# Fitting a nanobody to a STAS/SEC14 domain protein

This site on a STAS/SEC14 domain-containing protein from Hymenobacteraceae mixes hydrophobic side chains with charged ones, mostly acidic. A binder must cover the greasy surface without stranding the neighboring charges away from water or a partner. All structures and outcomes here were computed by a model rather than measured.

Target sequence: MNIFHNSFIKLDYEPTTDVLSVNMPTVNVVNMSEVKHTLEIIVEHVRSYDVKRLLVDARKTEIEIDEDIYTAIVSEFSRSLMATRLQKVARIVSSSTVRENVVKKVYGENKLTLEFKNFTDIAPAMEWLVQRER

Starting nanobody: QVQLVESGGGLVQAGGSLRLSCAASGSISRFNAMGWYRQAPGKQREVVATSFIGGYTFYADSVKGRFTISRDNDKNTVDLQMNNLKPEDTADYYCRAYRRISRGSALSYWGQGTQVTVSS

Modelled complex:
């Protein structure tokens, strides 16, 4: 069920699996303020719907800013998510286009409160997210 | 045609302060972002601070708490207040500005640079 959309993202929530799904936008210098606001919207919906499982589709996401800036953005987002009751994050990436080391490093350093895993396809990501492991 | 002109560099002792200024000249629209980069001898150019339209500011970890970026959109200027300077801050400092040309793309502009030397 679509619970939010704008020109940048669409949030779909499935109550039966408790999965919130989002398509992440491209990050560049001209849309930085919108990207920051978008990440805040995601955290707000995770909190208000008490979401336990997040699917982030980043297959079309390009990173067109300095790595240090991107790392700061991802770190802030990760800290905000860890302040919710979120348990699992699956991120779907294109093998050719995304700065995987930044995201893995940030989540590795902060993974004490949630599980994080990258995938290349939706089906295995959803299968992992909805697994009954408590 | 856009030109960025930096000023305010120089020699300062460790612990001191400098204020860098960057002014854009020419026929100019408002910039989507303005910021400062630096390059020390033998090192890659790195971002120091960037002010984005909409209020987000970025600072490199190495300067956070010591440097403050400020921007005047009416004058198309960006300043960098540098406090508690360290020898490691010695570098050429470059102003950079971005102007949107479409929803997903921008032109960027560089200044010629201003030298900052921090003596121990």
């Amino acid at each position: 069920m679509n619970i939010f959309h704008n020109s940048f993202i669409k949030l779909d929530y499935e109550p039966t699996t408790d999965v919130l799904s989002v398509n992440m936008p491209t990050v560049n210098v001209v849309n930085m303020s919108e990207v920051k606001h978008t990440l805040e919207i995601i955290v707000e919906h995770v909190r208000s719907y008490d979401v336990k499982r997040l699917l982030v589709d980043a297959r079309k996401t390009e990173i067109e800013i300095d790595e240090d800036i991107y790392t700061a953005i991802v770190s802030e987002f990760s800290r905000s998510l860890m302040a919710t009751r979120l348990q699992k994050v699956a991120r779907i990436v294109s093998s050719s286009t995304v700065r995987e080391n930044v995201v893995k490093k940030v989540y590795g350093e902060n993974k004490l409160t949630l599980e994080f895993k990258n995938f290349t396809d939706i089906a295995p990501a959803m299968e992992w997210l909805v697994q009954r492991e408590r | 045609q856009v030109q960025l002109v930096e000023s305010g560099g120089g020699l300062v002792q460790a612990g001191g302060s400098l204020r860098l200024s960057c002014a854009a000249s020419g026929s100019i629209s408002r910039f989507n972002a303005m910021g400062w980069y630096r390059q020390a001898p033998g090192k890659q150019r790195e971002v120091v601070a960037t002010s984005f339209i909409g209020g987000y500011t970025f600072y490199a970890d190495s300067v956070k708490g010591r440097f403050t970026i400020s921007r005047d959109n009416d004058k198309n200027t960006v300043d960098l207040q540098m406090n508690n300077l360290k020898p490691e801050d010695t570098a050429d400092y470059y102003c950079r500005a971005y102007r949107r040309i479409s929803r997903g793309s921008a032109l960027s502009y560089w200044g010629q640079g201003t030298q900052v030397t921090v003596s121990s």

Numbering is sequential along each chain, not by an antibody scheme, and residues belong to the nanobody unless labeled as the target's. Each round modified the running best, and its substitutions were dropped unless the variant took over that role.

## The CDR2 face and the CDR3 tip

Round 1 tried N32L/F52S. N32 in CDR1 had grazed target V30, while F52 in CDR2 lay against target V29, M32 and I69. Predicted binding was far weaker. The model found no reliable pose, plausibly because serine could not fill the ring's hydrophobic space.

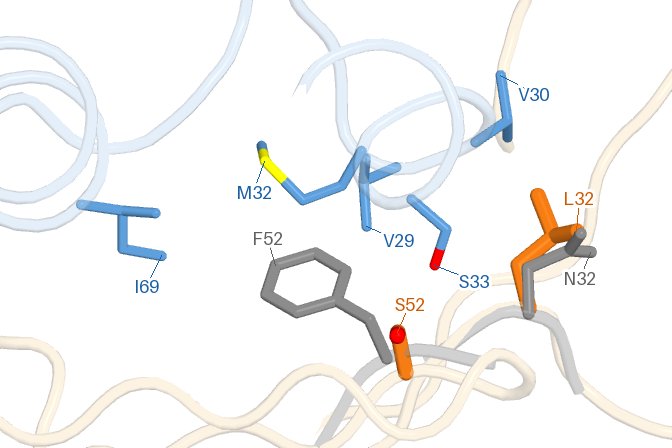
F52S and N32L near target V29, V30, M32 and I69, with old side chains gray, new ones orange and target residues blue. In every panel, a dashed line is a polar contact in that particular model; only those that persist from model to model count as bonds in the text.

In round 2, F52P/G54I/F58Y changed the same ring, a glycine beside target S33, and a second ring resting on target D68, I69 and A72. By the model, this variant was much less likely to bind. No clear pose emerged; proline and the loss of a flexible glycine may both have distorted CDR2.

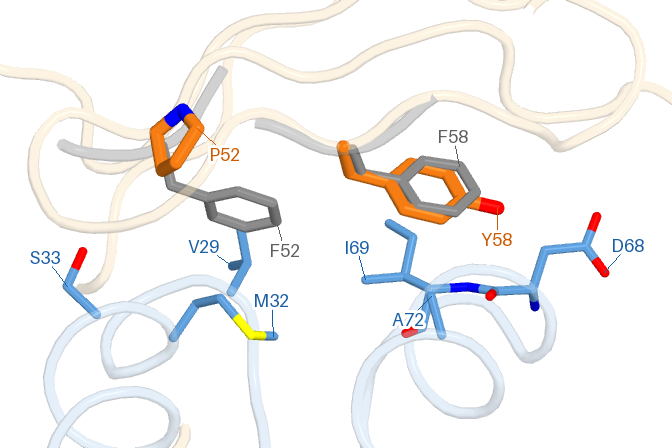
F52P and F58Y with target V29, M32, D68, I69 and A72.

Round 3 made Y98F/G104Y in CDR3, where Y98 touched target V29 and the G104 backbone hydrogen-bonded to target N28. The modelled interaction got stronger, making this the running best. Both contacts survived, Y104 reached target T26, and R103 gained a hydrogen bond to the backbone of target S7. The wider footprint probably helped.

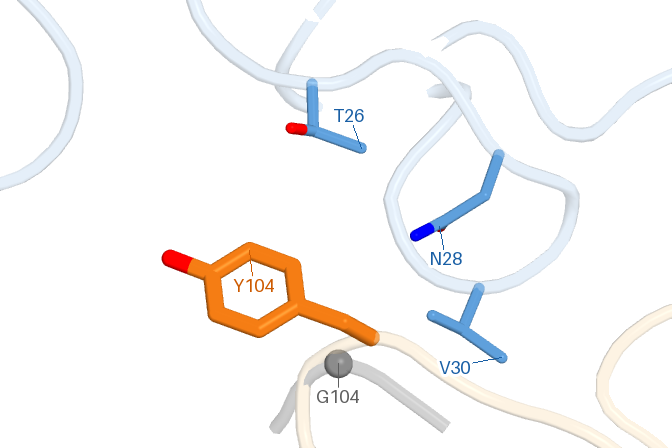
G104Y beside target T26, N28 and V30.

Round 4, F58W/R100L, altered the ring on target D68, I69 and A72 and an arginine leaning on target V30. Predicted binding fell sharply. Without a dependable pose, crowding by tryptophan could not be told apart from losing a positive charge near an acidic surface.

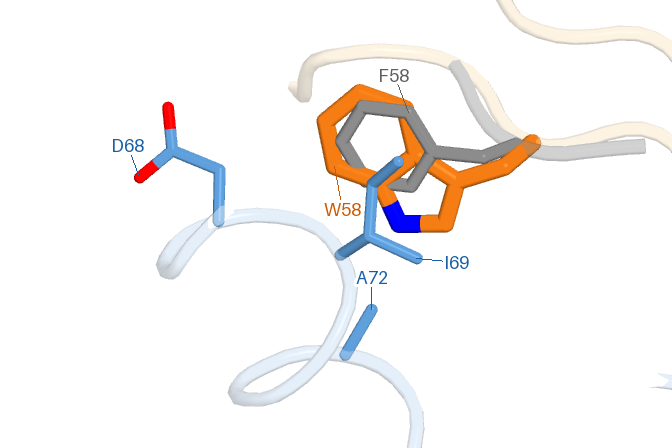
F58W with target D68, I69 and A72.

N32M/F58N/F98V followed in round 5, replacing that ring and the side chains on target V30 and V29. The modelled interaction got much weaker. The nanobody could not be placed confidently, perhaps because removing two rings sacrificed too much hydrophobic surface.

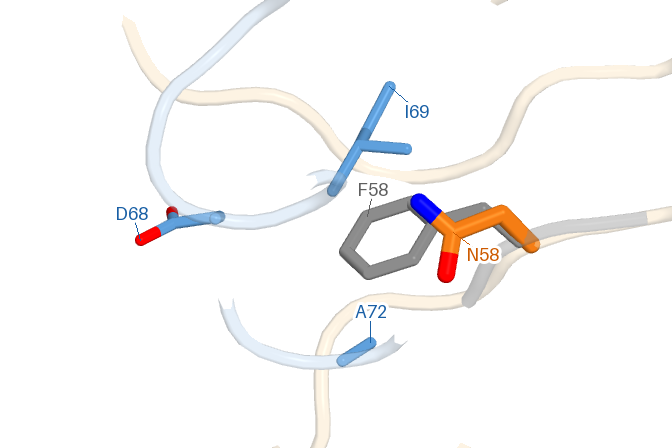
F58N facing target D68, I69 and A72.

Round 6 combined F52W/I53L/F58I/S102N. Both phenylalanines had contacted target I69, while I53 and S102 only brushed target S33 and V30. The model rated binding far less likely and offered no trustworthy pose. All three CDR2 replacements were hydrophobic, suggesting that shape mattered as well as greasiness.

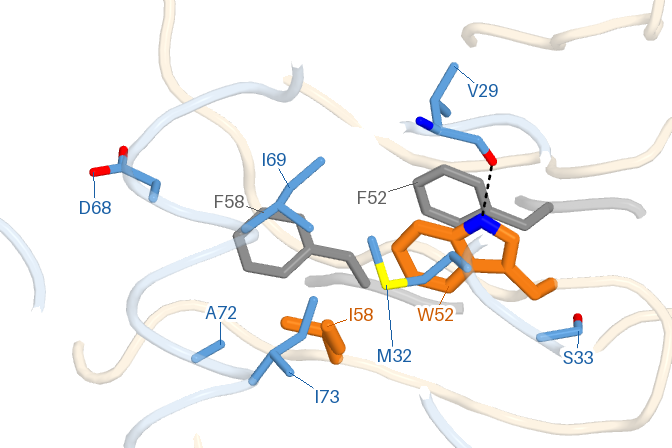
F52W and F58I among target V29, M32, I69 and A72.

## CDR3 and the target's loops

Round 7 applied F98Y/R100A/Y104G to residues resting on target V29, V30 and T26, respectively. Predicted binding was weaker. The pose shifted, A100 scarcely reached the target, and the contacts with target T26 and S7 disappeared. This was the starting sequence plus R100A, so it probably gave up the earlier gain without supplying a substitute.

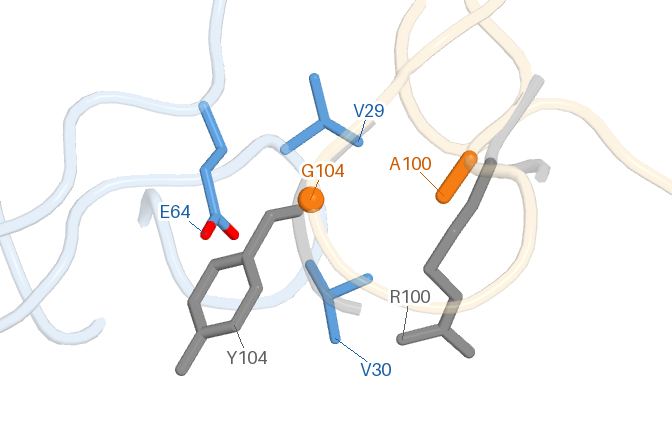
Y104G and R100A near target V29, V30 and E64.

In round 8, F98L/S105T replaced the ring on target V29 and a serine just touching target V30. The modelled interaction weakened. L98 settled on target V30 instead, T105 skimmed target N28, and F52 lost target V29. Poorer coverage of that valine was a likely cause.

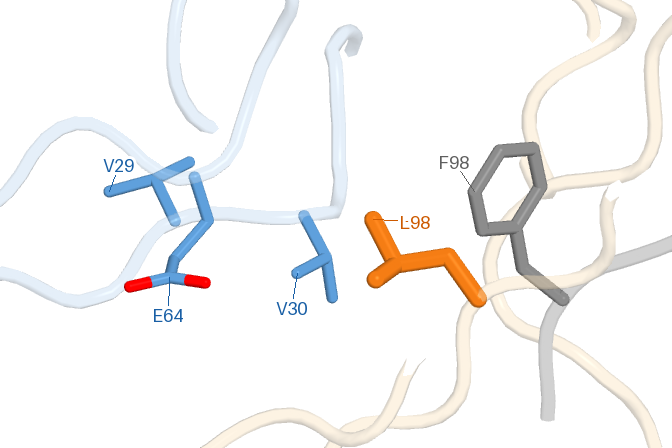
F98L with target V29, V30 and E64.

Round 9 introduced A33V/F58L/F98W. A33 had grazed target V29, F98 lay against it, and F58 covered target D68, I69 and A72. Binding became much less likely, by the model. No convincing pose remained; two enlarged side chains may have competed for room near target V29.

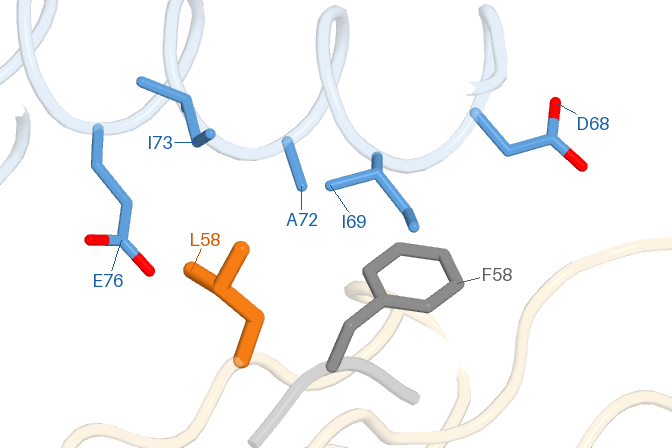
F58L alongside target D68, I69, A72 and I73.

Round 10 tested F98Y/Y104G/A106S/S108R. F98 had contacted target V29, and Y104 target T26 and N28; A106 brushed target V29 and V30, and S108 had no steady partner. Predicted binding was stronger, and the variant became the running best.

In a shifted pose, R108 formed a salt bridge with target D66, and Y98 hydrogen-bonded to the same aspartate while keeping target V29. The G104 backbone bonded to target E64, framework Y37 engaged target D68, and S106 made no lasting contact. Because positions 98 and 104 had reverted, the gain over the start belonged to A106S/S108R, most plausibly through the new charge pair.

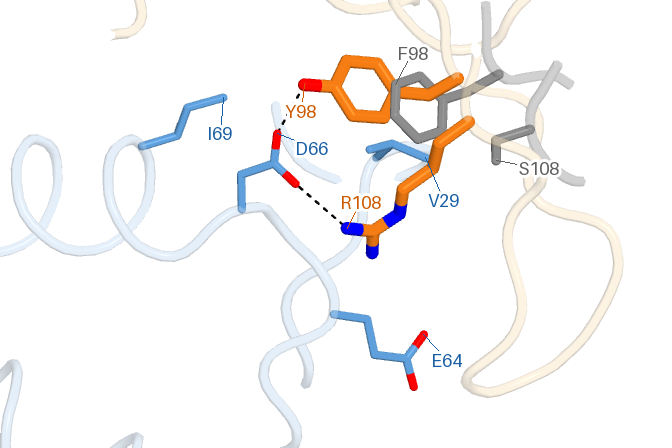
F98Y and S108R with target V29, E64, D66 and I69.

Round 11 brought N32K/F52N/Y98Q/G104D. The first three positions had all touched target V29, and G104 bonded to target E64. The modelled interaction became far weaker, with no settled pose. Polar side chains probably suited the valine poorly, and aspartate may have repelled the glutamate.

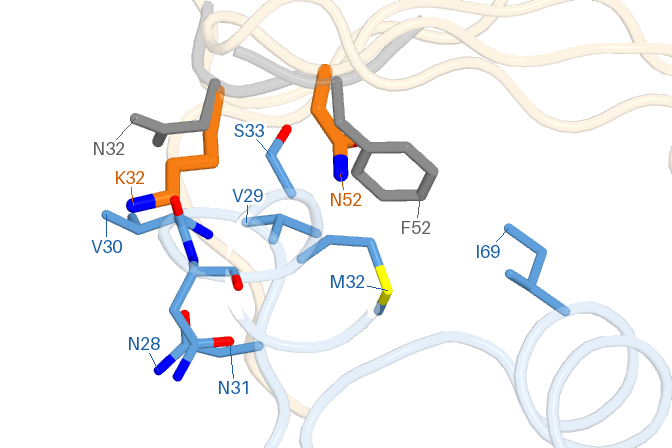
F52N and N32K around target V29, V30, M32 and I69.

Y98K/G104H/R108D, in round 12, changed two partners of target D66 and the glycine bonded to target E64. By the model, binding was less likely. The nanobody adopted a different pose, with K98 salt-bridged to target D66 but H104 and D108 disengaged. Lysine apparently could not make up for the combined losses.

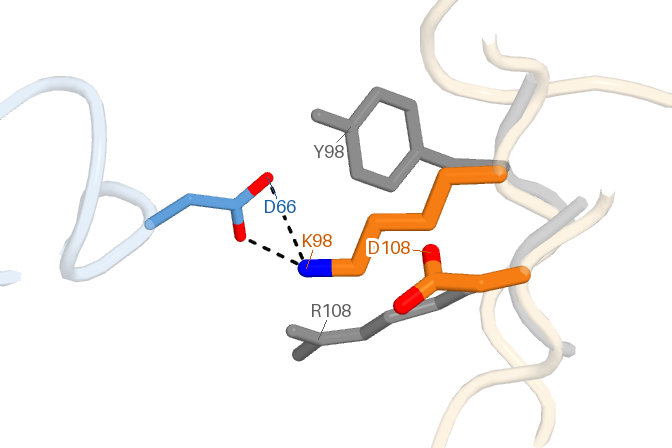
Y98K and R108D with target D66.

## Around target S33 and D66

Round 13 made I53K/Y56F/R108E. I53 had lain on target V30 and Y56 on target M32, S33 and K36, both with backbone hydrogen bonds to target S33; R108 paired with target D66. Predicted binding dropped steeply. No pose was reliable, though repulsion between glutamate and that aspartate was a reasonable suspect.

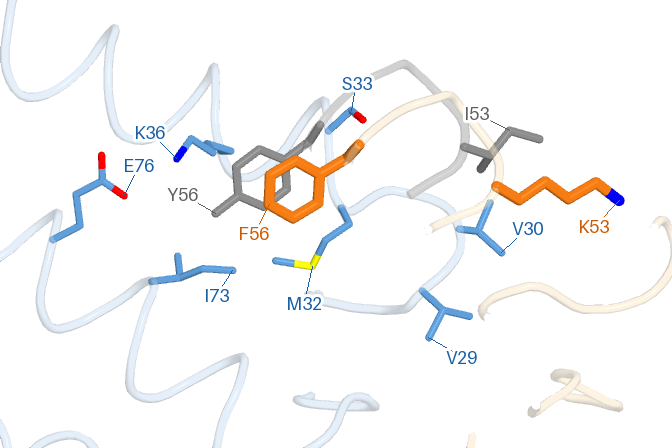
Y56F and I53K near target V30, M32, S33 and K36.

Round 14, R30S/M34I/S106A, involved only residues without steady target contacts. The modelled interaction got much weaker. The replacements also stayed clear of the target, and I53 lost its backbone bond to target S33. The contacts did not explain so large an effect.

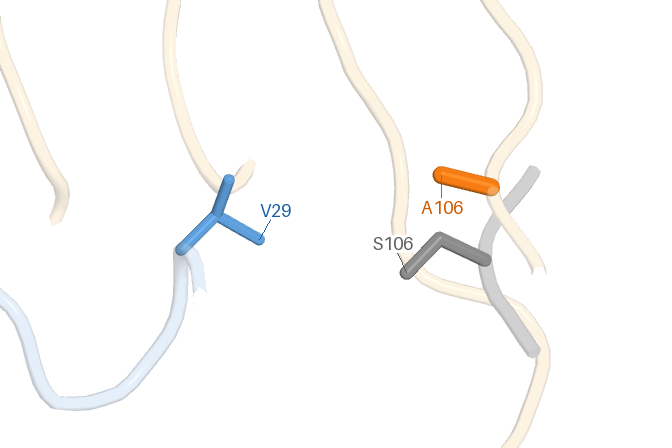
S106A and target V29.

In round 15, I53L/R100A/G104R/R108Q replaced I53 on target V30 and S33, G104 on target E64, and the arginines salt-bridged to target E64 and D66. The variant was far less likely to bind, by the model. Q108 had no stable contact and the other replacements only glancing ones. Losing both bridges probably hurt, and R104 formed none in their place.

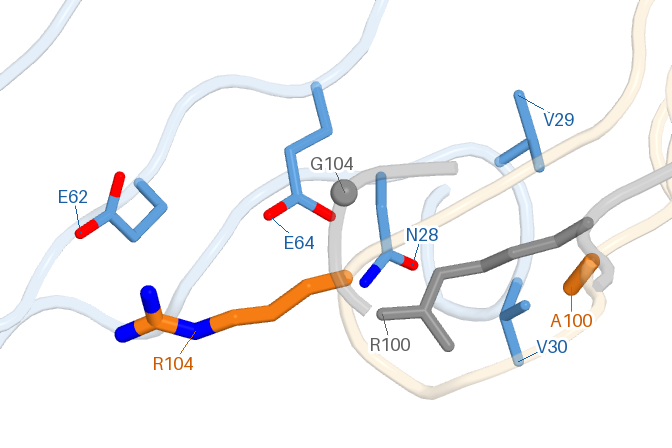
R100A and G104R near target N28, V30, E62 and E64.

Round 16 tried I53N/Y56P/R96Y/Y98P. I53 and Y56 had bonded to target S33, while R96 and Y98 held target D66 by a salt bridge and a hydrogen bond. Predicted binding was much weaker, and the pose was unresolved. Proline restricts the backbone and lacks an amide hydrogen, so both loops may have been disrupted.

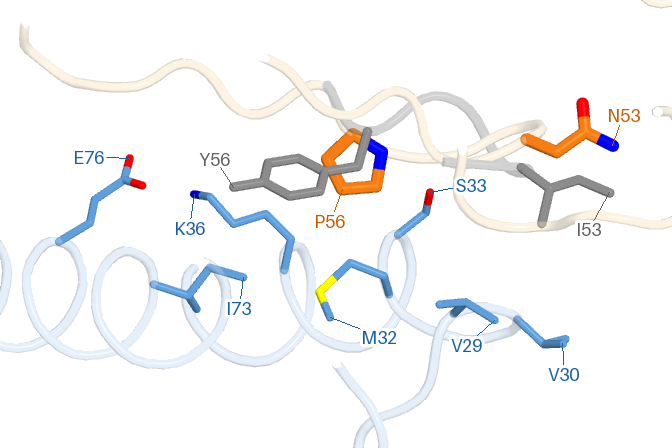
Y56P and I53N with target V30, M32, S33 and K36.

## CDR2 along the target's helices

Round 17 applied G55E/Y56A/Y98V to a glycine backbone-bonded to target S33 and the tyrosines on target M32 and D66, respectively. The modelled interaction weakened greatly. The pose moved, leaving the new residues little or no contact. F58 picked up target M32 and I73, and D61 paired with target K36, but these gains apparently could not offset the losses.

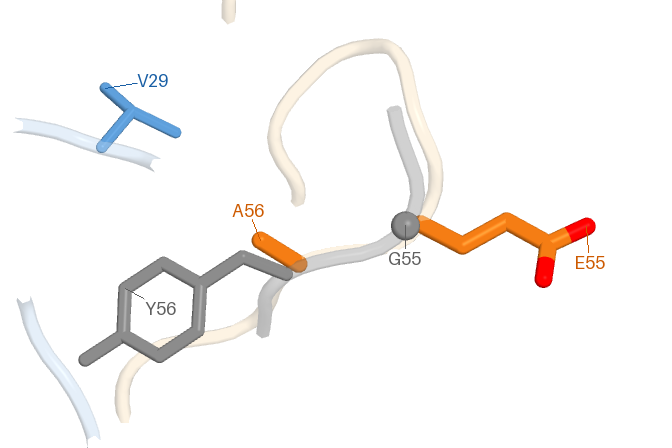
Y56A and G55E with target V29.

Round 18 made T50I/T57K/F58L. T50 had grazed target I69, T57 had no steady partner, and F58 rested on target I69 and A72. Predicted binding strengthened, giving a new running best. I50 now pressed against target I69, L58 kept target A72, and K57 stayed unpaired, while V47 lost its contacts and Y37 its bond to target D66. Isoleucine may have taken over part of the ring's job, which would help explain why F58L fared differently in round 9.

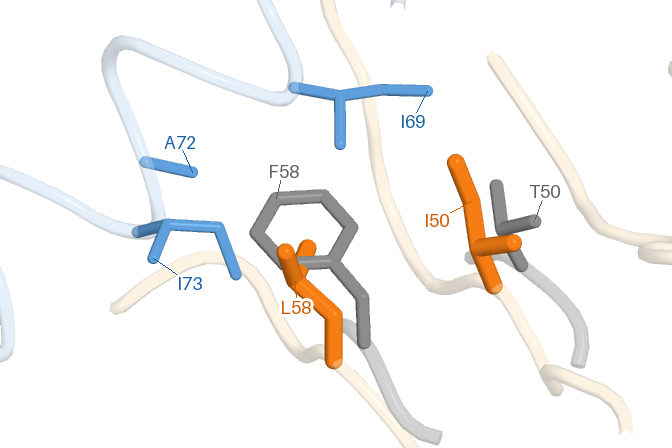
F58L and T50I beside target I69, A72 and I73.

## The whole interface

The best design came from round 18 and carried T50I/T57K/F58L/A106S/S108R. Its predicted binding was far stronger than the starting nanobody's, although the model was only moderately confident of the interface.

Final nanobody: QVQLVESGGGLVQAGGSLRLSCAASGSISRFNAMGWYRQAPGKQREVVAISFIGGYKLYADSVKGRFTISRDNDKNTVDLQMNNLKPEDTADYYCRAYRRISRGSSLRYWGQGTQVTVSS

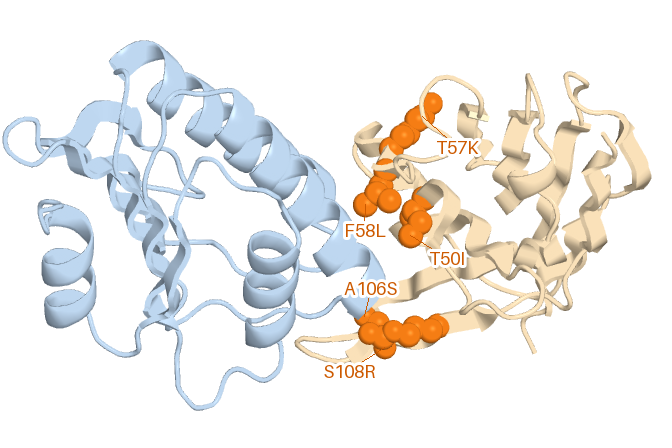
The final complex, with the target pale blue, the nanobody pale orange and side chains that differ from the start as orange spheres.

The predictions favored a hydrophobic center: F52 over target V29, M32 and I69, I53 on target V30, and Y56 along target M32 and K36, with the CDR2 backbone bonded to target S33. Leucine at 58 was favored only in the variant that also put isoleucine at 50.

At the acidic edge, they favored arginines: R96 and R108 on target D66, R100 on target E64, and R103 on target E62. Y98 linked the two regions, offering a ring to target V29 and a hydrogen bond to target D66.

Because substitutions always came in groups, single-position lessons remained inferences. Still, the predictions argued against replacing F52, putting proline in the contact loops, using nonaromatic residues at 98, removing R100, or placing acids at 104 and 108.